The target is inactive peptidyl-prolyl cis-trans isomerase shutdown-like isoform X1, from Drosophila miranda.

Target sequence: MGCPPRIRPRSDGLFKIEVLHFTLIGDSDAFASMAAVDRDKFAIVYPKALDMHMHGKDWVKRFRYRNAVTAFERAVSSLNYCRLANDEDERKQIALLITLNQNLMICYNKLHNPKRVCITMKALRRLTENKPSKAL

Starting nanobody binder, numbered sequentially: QVQLQESGGGLVQPGGSLRLSCAASGLTSSDNWMSWYRQAPGKERELVATTRSGIGTTQYADSVKGRFTISRDNAKNTVSLQMNSLKPEDTAVYYCNLQEQYGLILSRYWGQGTQVTVSS

Here is the predicted structure of the unmutated complex.
């Protein structure tokens, strides 16, 4: 059964791919310098944390809880150290941290690690108790 | 328990200067961010300046670069914001913020805020 392409390649898609590839292969010293200054910004960290969360969920579906923990813990750590620009960033950070810690708690329970379950419970409590002050 | 004590707000004419200060006590981590945020009426709270403990990163919002300087006394865990060449658009409540992490636990604390008004 032949399957001809249903959708023609877009010309801007091709250029975007080459531009992204070129940017990723660019000067490693310049990239490392920019990454050091910007690596803590929420706008840079948040998409990466979402990717780590997705990978962690894939590991859970495969019953690979240790691998899932590694992904979820990396996401939590990166989010905890990031700098927030505004209240919207804070709302997104807290929401994702809650989900990540809930998933970590499930994984640690499956791994029979009650000390880590307790740590995730404390982290969740702090996220709900450390509400930002309302402006007036 | 962490406590933040802010001071230094007030009324100033355009082009004037103010210095804000925030002292933190009860910290449980030596690796933390101390920051100033501001919120103008009807707007979302936004980062103005931040510094990480020790010989750490200092960052500024684009709107205040070259006019504001954040400094930190690590011995007292006190952060200051020197605000020069103030403009009416700098009018806001300024909040001190402390963010620290221990393991998986994130803790974030806010001061009560101090009003800065820039008006002719």
């Amino acid at each position: 059964m032949g399957c001809p392409p249903r959708i023609r390649p877009r010309s801007d898609g091709l250029f975007k791919i080459e531009v992204l590839h070129f940017t990723l292969i660019g000067d490693s010293d310049a990239f490392a310098s920019m990454a050091a200054v910007d690596r803590d910004k929420f706008a840079i960290v948040y998409p990466k944390a979402l990717d780590m969360h997705m990978h962690g969920k894939d590991w859970v579906k495969r019953f690979r809880y240790r691998n899932a923990v590694t992904a979820f813990e990396r996401a939590v750590s990166s989010l905890n150290y990031c700098r927030l620009a505004n209240d919207e960033d804070e709302r997104k950070q807290i929401a994702l941290l809650i989900t990540l810690n809930q998933n970590l708690m499930i994984c640690y329970n499956k791994l029979h690690n009650p000390k880590r379950v307790c740590i995730t419970m404390k982290a969740l409590r702090r996220l709900t108790e450390n509400k930002p002050s309302k402006a007036l | 328990q962490v406590q933040l004590q802010e001071s230094g707000g007030g009324l100033v004419q355009p082009g004037g200067s103010l210095r804000l200060s925030c002292a933190a006590s009860g910290l449980t981590s030596s690796d933390n961010w101390m920051s100033w945020y501001r919120q103008a009426p009807g707007k979302e709270r936004e980062l103005v300046a931040t510094t990480r403990s020790g010989i750490g990163t200092t960052q500024y919002a684009d709107s205040v670069k070259g006019r504001f300087t954040i400094s930190r006394d690590n011995a007292k865990n006190t952060v200051s914001l020197q605000m020069n060449s103030l403009k009416p658009e700098d009018t806001a409540v300024y909040y001190c913020n402390l963010q620290e992490q221990y393991g998986l636990i994130l803790s974030r604390y806010w001061g009560q805020g101090t009003q800065v008004t820039v008006s002719s």

All structures and outcomes here are computed predictions, untested by experiment.

## Step 1: Q101H+R108Y

If we introduce Q101H+R108Y into the binder's CDR3 loop, should we expect an improvement?

Result: No, expect a large decline. Y108 keeps a hydrogen bond to target Q93 but cannot replace arginine's salt bridge to target E90, while H101 loses target N80. Either swap could be responsible. The starting design remains the parent, the best design so far.

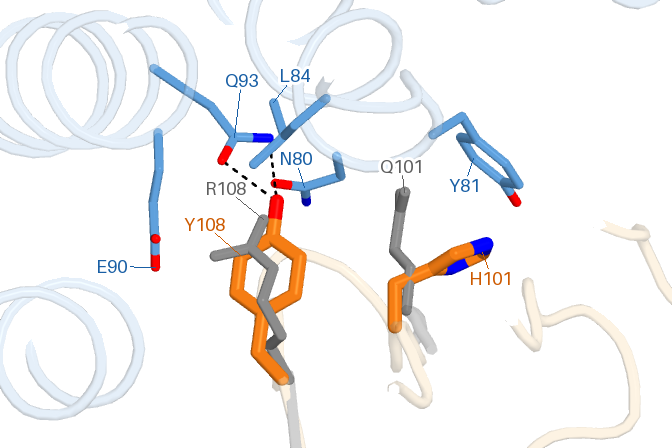
Q101H+R108Y near target N80, Y81 and E90, with old side chains gray, new ones orange and target residues blue. Throughout, dashed lines are the polar contacts of just the one model drawn; only those that persist from model to model count as bonds in the text.

## Step 2: Q59D+I105V

Would Q59D+I105V bind more weakly than the parent, or more strongly?

Result: Probably neither; they are predicted to be roughly equal. In CDR2, D59 gains a salt bridge to target R83, and in CDR3, V105 keeps isoleucine's partners. Binder L104 loses some packing, perhaps offsetting the gain. Neither swap is kept.

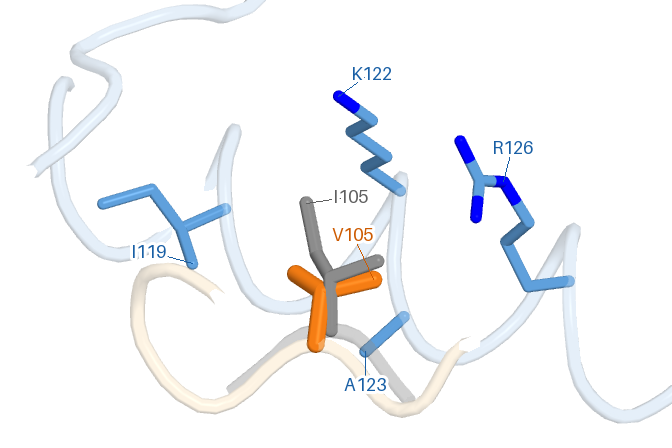
I105V beside target K122, A123 and R126.

## Step 3: I105E

Does I105E damage binding?

Result: It does; predicted binding suffers badly. Isoleucine rests against target K122, A123 and R126. Glutamate might seem suited to those basic neighbours, but the variant cannot be placed reliably, so lost nonpolar packing is only a possible cause.

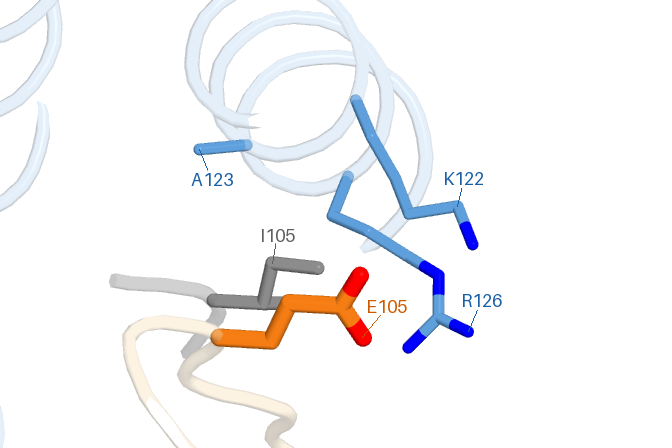
I105E overlaid on the parent's pose, near target K122, A123 and R126.

## Step 4: Q101R

What's the binding verdict on Q101R?

Result: Favorable, with stronger binding predicted. Glutamine touches target N80 and Y81, whereas arginine lies against Y81 alone. Binder D31 gains a hydrogen bond to that tyrosine and binder W33 now packs against it, suggesting that enclosing the ring helps. This variant becomes the parent.

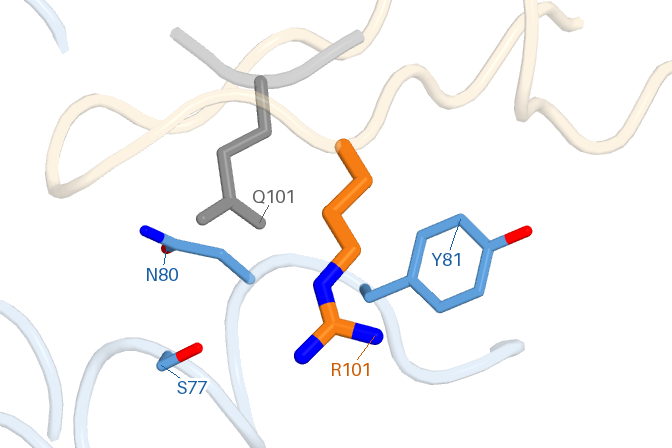
Q101R beside target S77, N80 and Y81.

## Step 5: R101M

What's the likely effect of R101M?

Result: A loss in predicted binding. Methionine touches target N80 as well as Y81, but the binder shifts and its D31 and W33 lose their new contacts with Y81. The cost may lie in those surroundings more than in methionine itself.

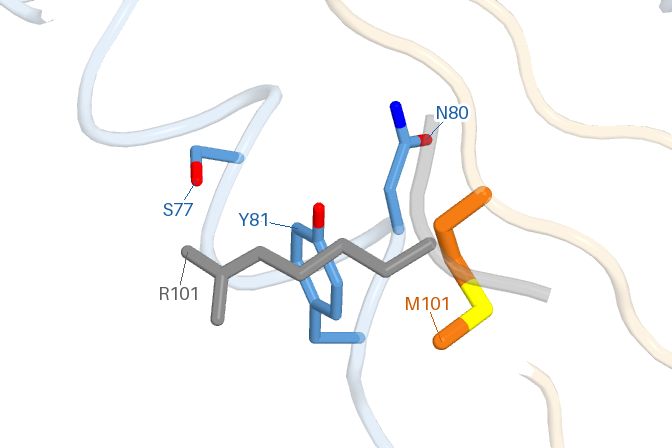
R101M beside target S77, N80 and Y81.

## Step 6: R52L+R101S+L104N+I105L

Should we expect R52L+R101S+L104N+I105L to improve the binder?

Result: No, expect a steep decline. In CDR2, L52 gives up a salt bridge to target D40 and a hydrogen bond to target Y81. In CDR3, polar N104 bonds to target E73 but leaves target I119. With four swaps and a shifted pose, the blame cannot be assigned.

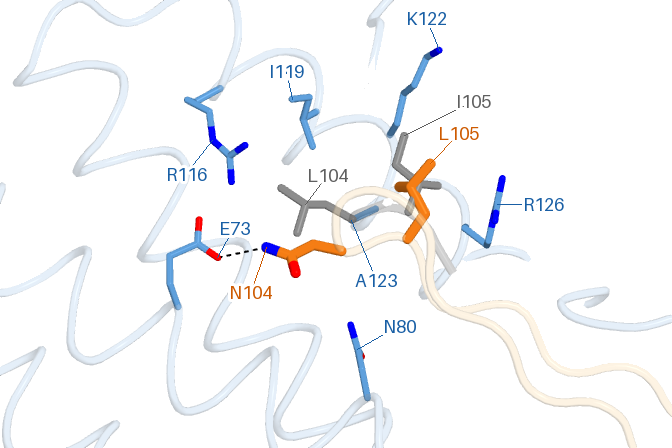
L104N+I105L near target E73, I119 and R126.

## Step 7: I105V+Y109M

Would I105V+Y109M bind more weakly or more strongly?

Result: Much more weakly, the prediction says. V105 still touches target A123 and R126, but at the end of CDR3, M109 only grazes R126, where tyrosine packed. Binder W33 and R52 also lose contacts with target D40. Neither swap is tested alone.

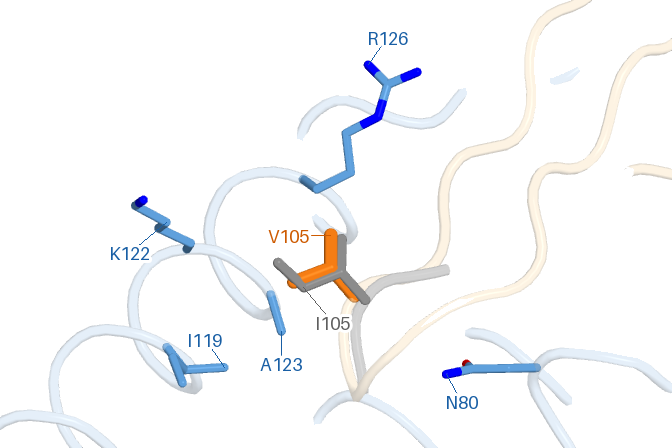
I105V beside target A123 and R126.

## Step 8: I105Y

Does I105Y harm binding?

Result: It does; modelled binding falls sharply. Tyrosine adds target K122 to the contacts with A123 and R126. However, binder L104 leaves target V76, and binder D31 and W33 lose contacts with target Y81. This parent may accommodate the larger ring poorly.

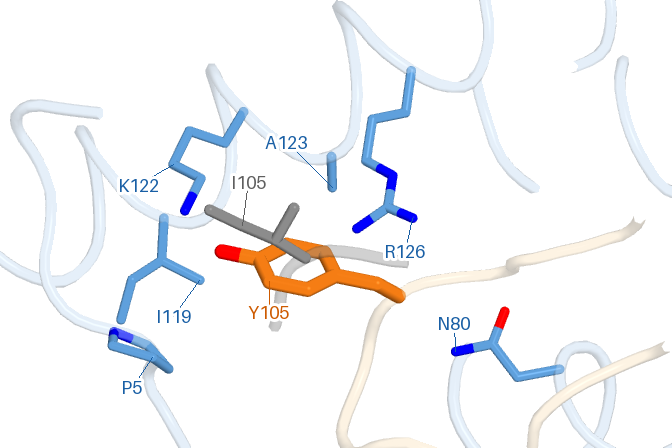
I105Y beside target K122, A123 and R126.

## Step 9: Y109F

What's the verdict on Y109F?

Result: Unfavorable, with far weaker binding predicted. The parent's tyrosine lies against target R126. Phenylalanine lacks only the hydroxyl, which suggests that group matters here, but no dependable pose emerges to show why.

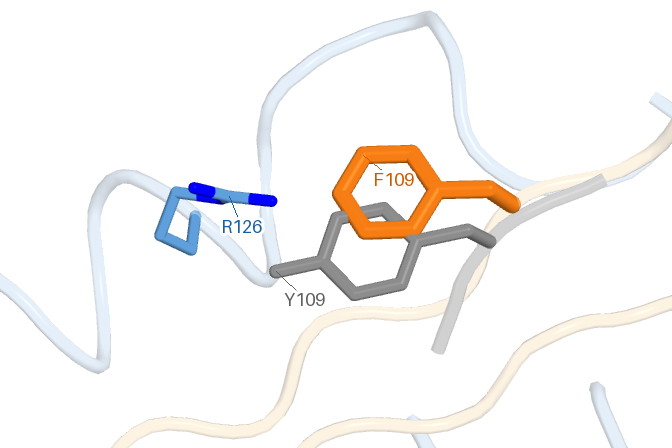
Y109F near target R126.

## Step 10: L104I

What's the likely effect of L104I?

Result: A large predicted loss. Isoleucine keeps the backbone hydrogen bond to target N80 but trades target E73 for T120 and A123. The binder moves, shedding some contacts with target Y81 and L84. Branching closer to the backbone may fit this site poorly.

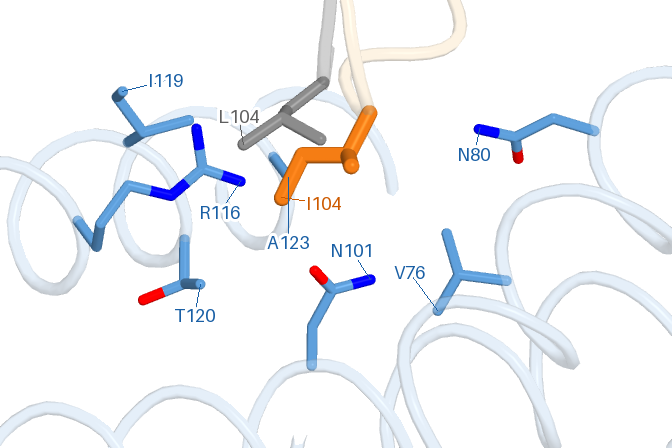
L104I among target V76, I119, T120 and A123.

## Step 11: I105P+R108H

If we introduce I105P+R108H, should the binder improve?

Result: No, a large decline is expected. Proline restricts the backbone where isoleucine met target A123 and R126, and mostly neutral histidine is unlikely to preserve the salt bridge to target E90. Both explanations are tentative, since the variant's placement is uncertain.

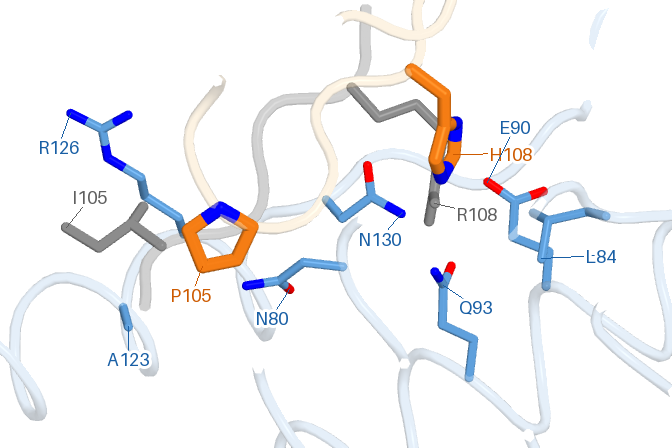
I105P+R108H near target E90, A123 and R126.

## Step 12: W33R+Q99R

Would W33R+Q99R weaken or strengthen binding?

Result: Stronger binding is predicted. In CDR1, R33 replaces tryptophan's packing against target D40 with a salt bridge, as the pose shifts and binder R52 loses its own. In CDR3, R99 leaves target N80 and Y81 for L84. The new charge pairing may help, though neither swap is isolated. Both join Q101R in the parent.

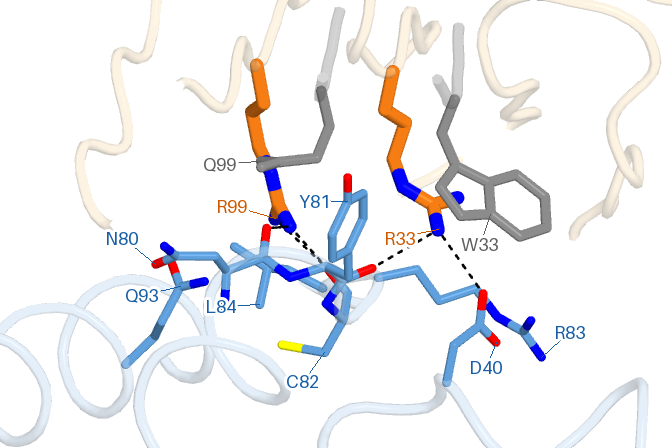
W33R+Q99R near target D40, Y81, R83 and L84.

## Step 13: D31N+I105Y

Does D31N+I105Y damage binding?

Result: It does; predicted binding suffers greatly. In the parent, D31 of CDR1 bonds to target Y81, and I105 meets target K122, A123 and R126. The variant has no trustworthy pose, so contacts cannot explain the drop.

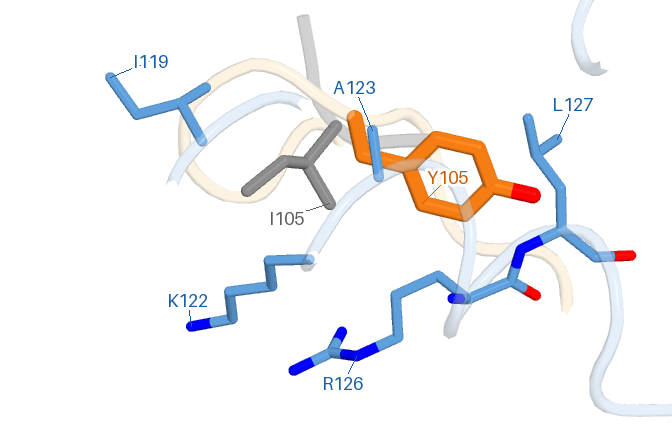
I105Y overlaid on the parent's pose, near target K122, A123 and R126.

## Step 14: Q59R+I105M+R108K+Y109Q

What's the binding verdict on Q59R+I105M+R108K+Y109Q?

Result: Unfavorable, with much weaker binding expected. R59 brings positive charge close to target R83. The shorter K108 keeps the bridge to target E90 but loses I94 and L127. M105 retains its partners, and Q109 makes no lasting contact. Repulsion and lost packing may both contribute.

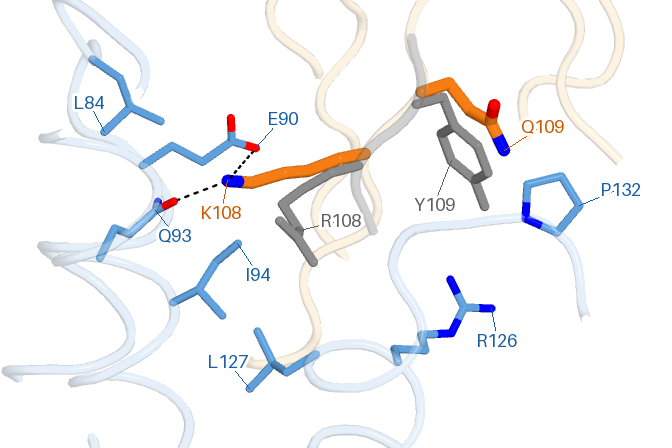
R108K+Y109Q near target E90, I94, R126 and L127.

## Step 15: R52S+L104I+I105T+L106F

What's the likely effect of R52S+L104I+I105T+L106F?

Result: A heavy loss in predicted binding. In CDR3, F106 packs against target I94, L97 and L127, where leucine made only glancing contacts. But S52 leaves target Y81, I104 merely brushes the surface, and T105 keeps only target A123. These losses plausibly outweigh the new hydrophobic contact.

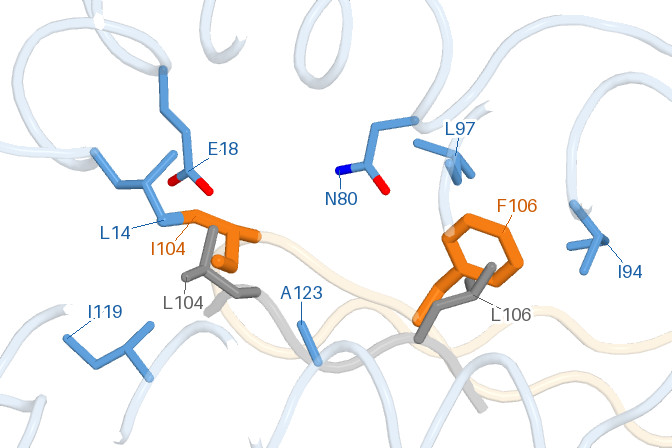
L104I+L106F near target N80, I94, L97 and I119.

## Step 16: R33W+R99Q+R101Q+L104N

Should we expect an improvement from R33W+R99Q+R101Q+L104N?

Result: No, expect a large decline. This is the starting design plus L104N. Position 33 loses its salt bridge to target D40, position 101 loses hydrogen bonds to target S77 and Y81, and N104 only skims the helix that leucine packed against. The reversions and L104N may each carry a cost.

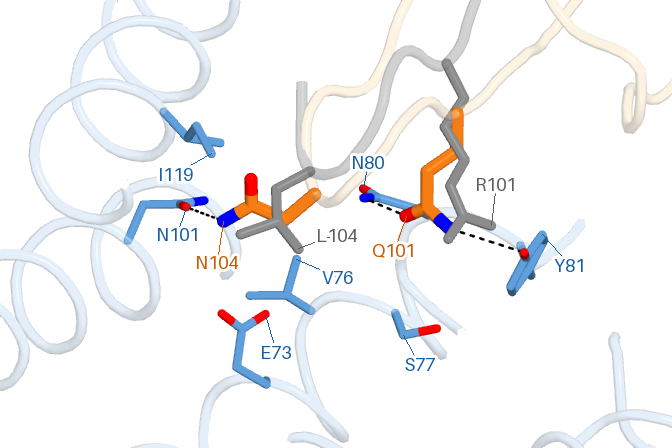
R101Q+L104N near target V76, S77, N80 and Y81.

## Step 17: D31N+R101M+I105Y+S107D

Would D31N+R101M+I105Y+S107D bind more weakly than the parent, or more strongly?

Result: More strongly, by prediction, and all four swaps are kept. N31 preserves the hydrogen bond to target Y81, while M101 loses arginine's hydrogen bonds but keeps its packing. Y105 adds target I119, and D107 in CDR3 turns serine's hydrogen bond with target R126 into a salt bridge.

D31N+I105Y fares badly on this same parent, so adding R101M+S107D makes the difference. Because R101M alone hurts in step 5, the new salt bridge is the likelier cause, although S107D is never tested alone.

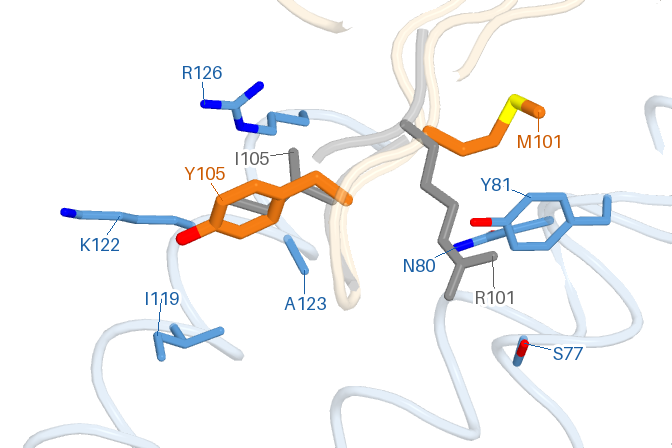
R101M+I105Y near target N80, Y81, I119 and R126.

## What the predictions favor

The best design carries D31N+W33R+Q99R+Q101M+I105Y+S107D. It is predicted to bind far better than the start, with a confidently modelled interface.

Final sequence: QVQLQESGGGLVQPGGSLRLSCAASGLTSSNNRMSWYRQAPGKERELVATTRSGIGTTQYADSVKGRFTISRDNAKNTVSLQMNSLKPEDTAVYYCNLREMYGLYLDRYWGQGTQVTVSS

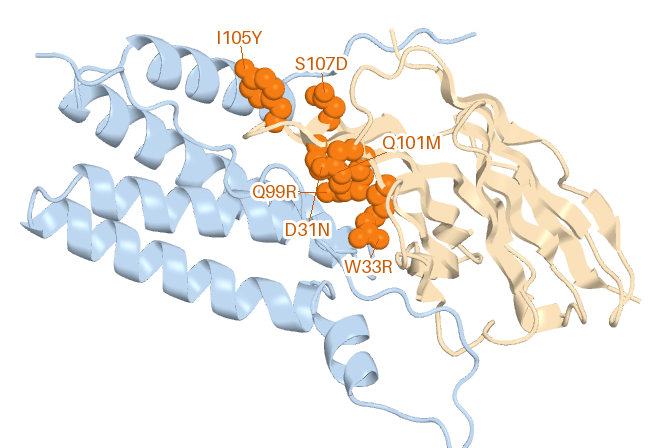
The final complex, with the target pale blue, the binder pale orange and side chains changed from the start as orange spheres.

The predictions favor complementary charges: binder R33 facing target D40, binder R99 and R108 facing target E90, and binder D107 facing target R126. They also favor surrounding target Y81, with a hydrogen-bonding side chain at binder position 31 and long ones at 52 and 101. Binder framework residues Y37, E44, R45 and L47 hold the target's L84 to E88 stretch, though no swap tests them.

Against the target's helices, the preferred binder residues are leucine at 104 and isoleucine at 105, with tyrosine at 105 favored only alongside N31, M101 and D107. The predictions argue against glutamate at 105, isoleucine at 104 and replacing binder Y109. On the weaker evidence of combined swaps, they also discourage proline at 105, arginine at 59 beside target R83, and giving up binder R52 or R108.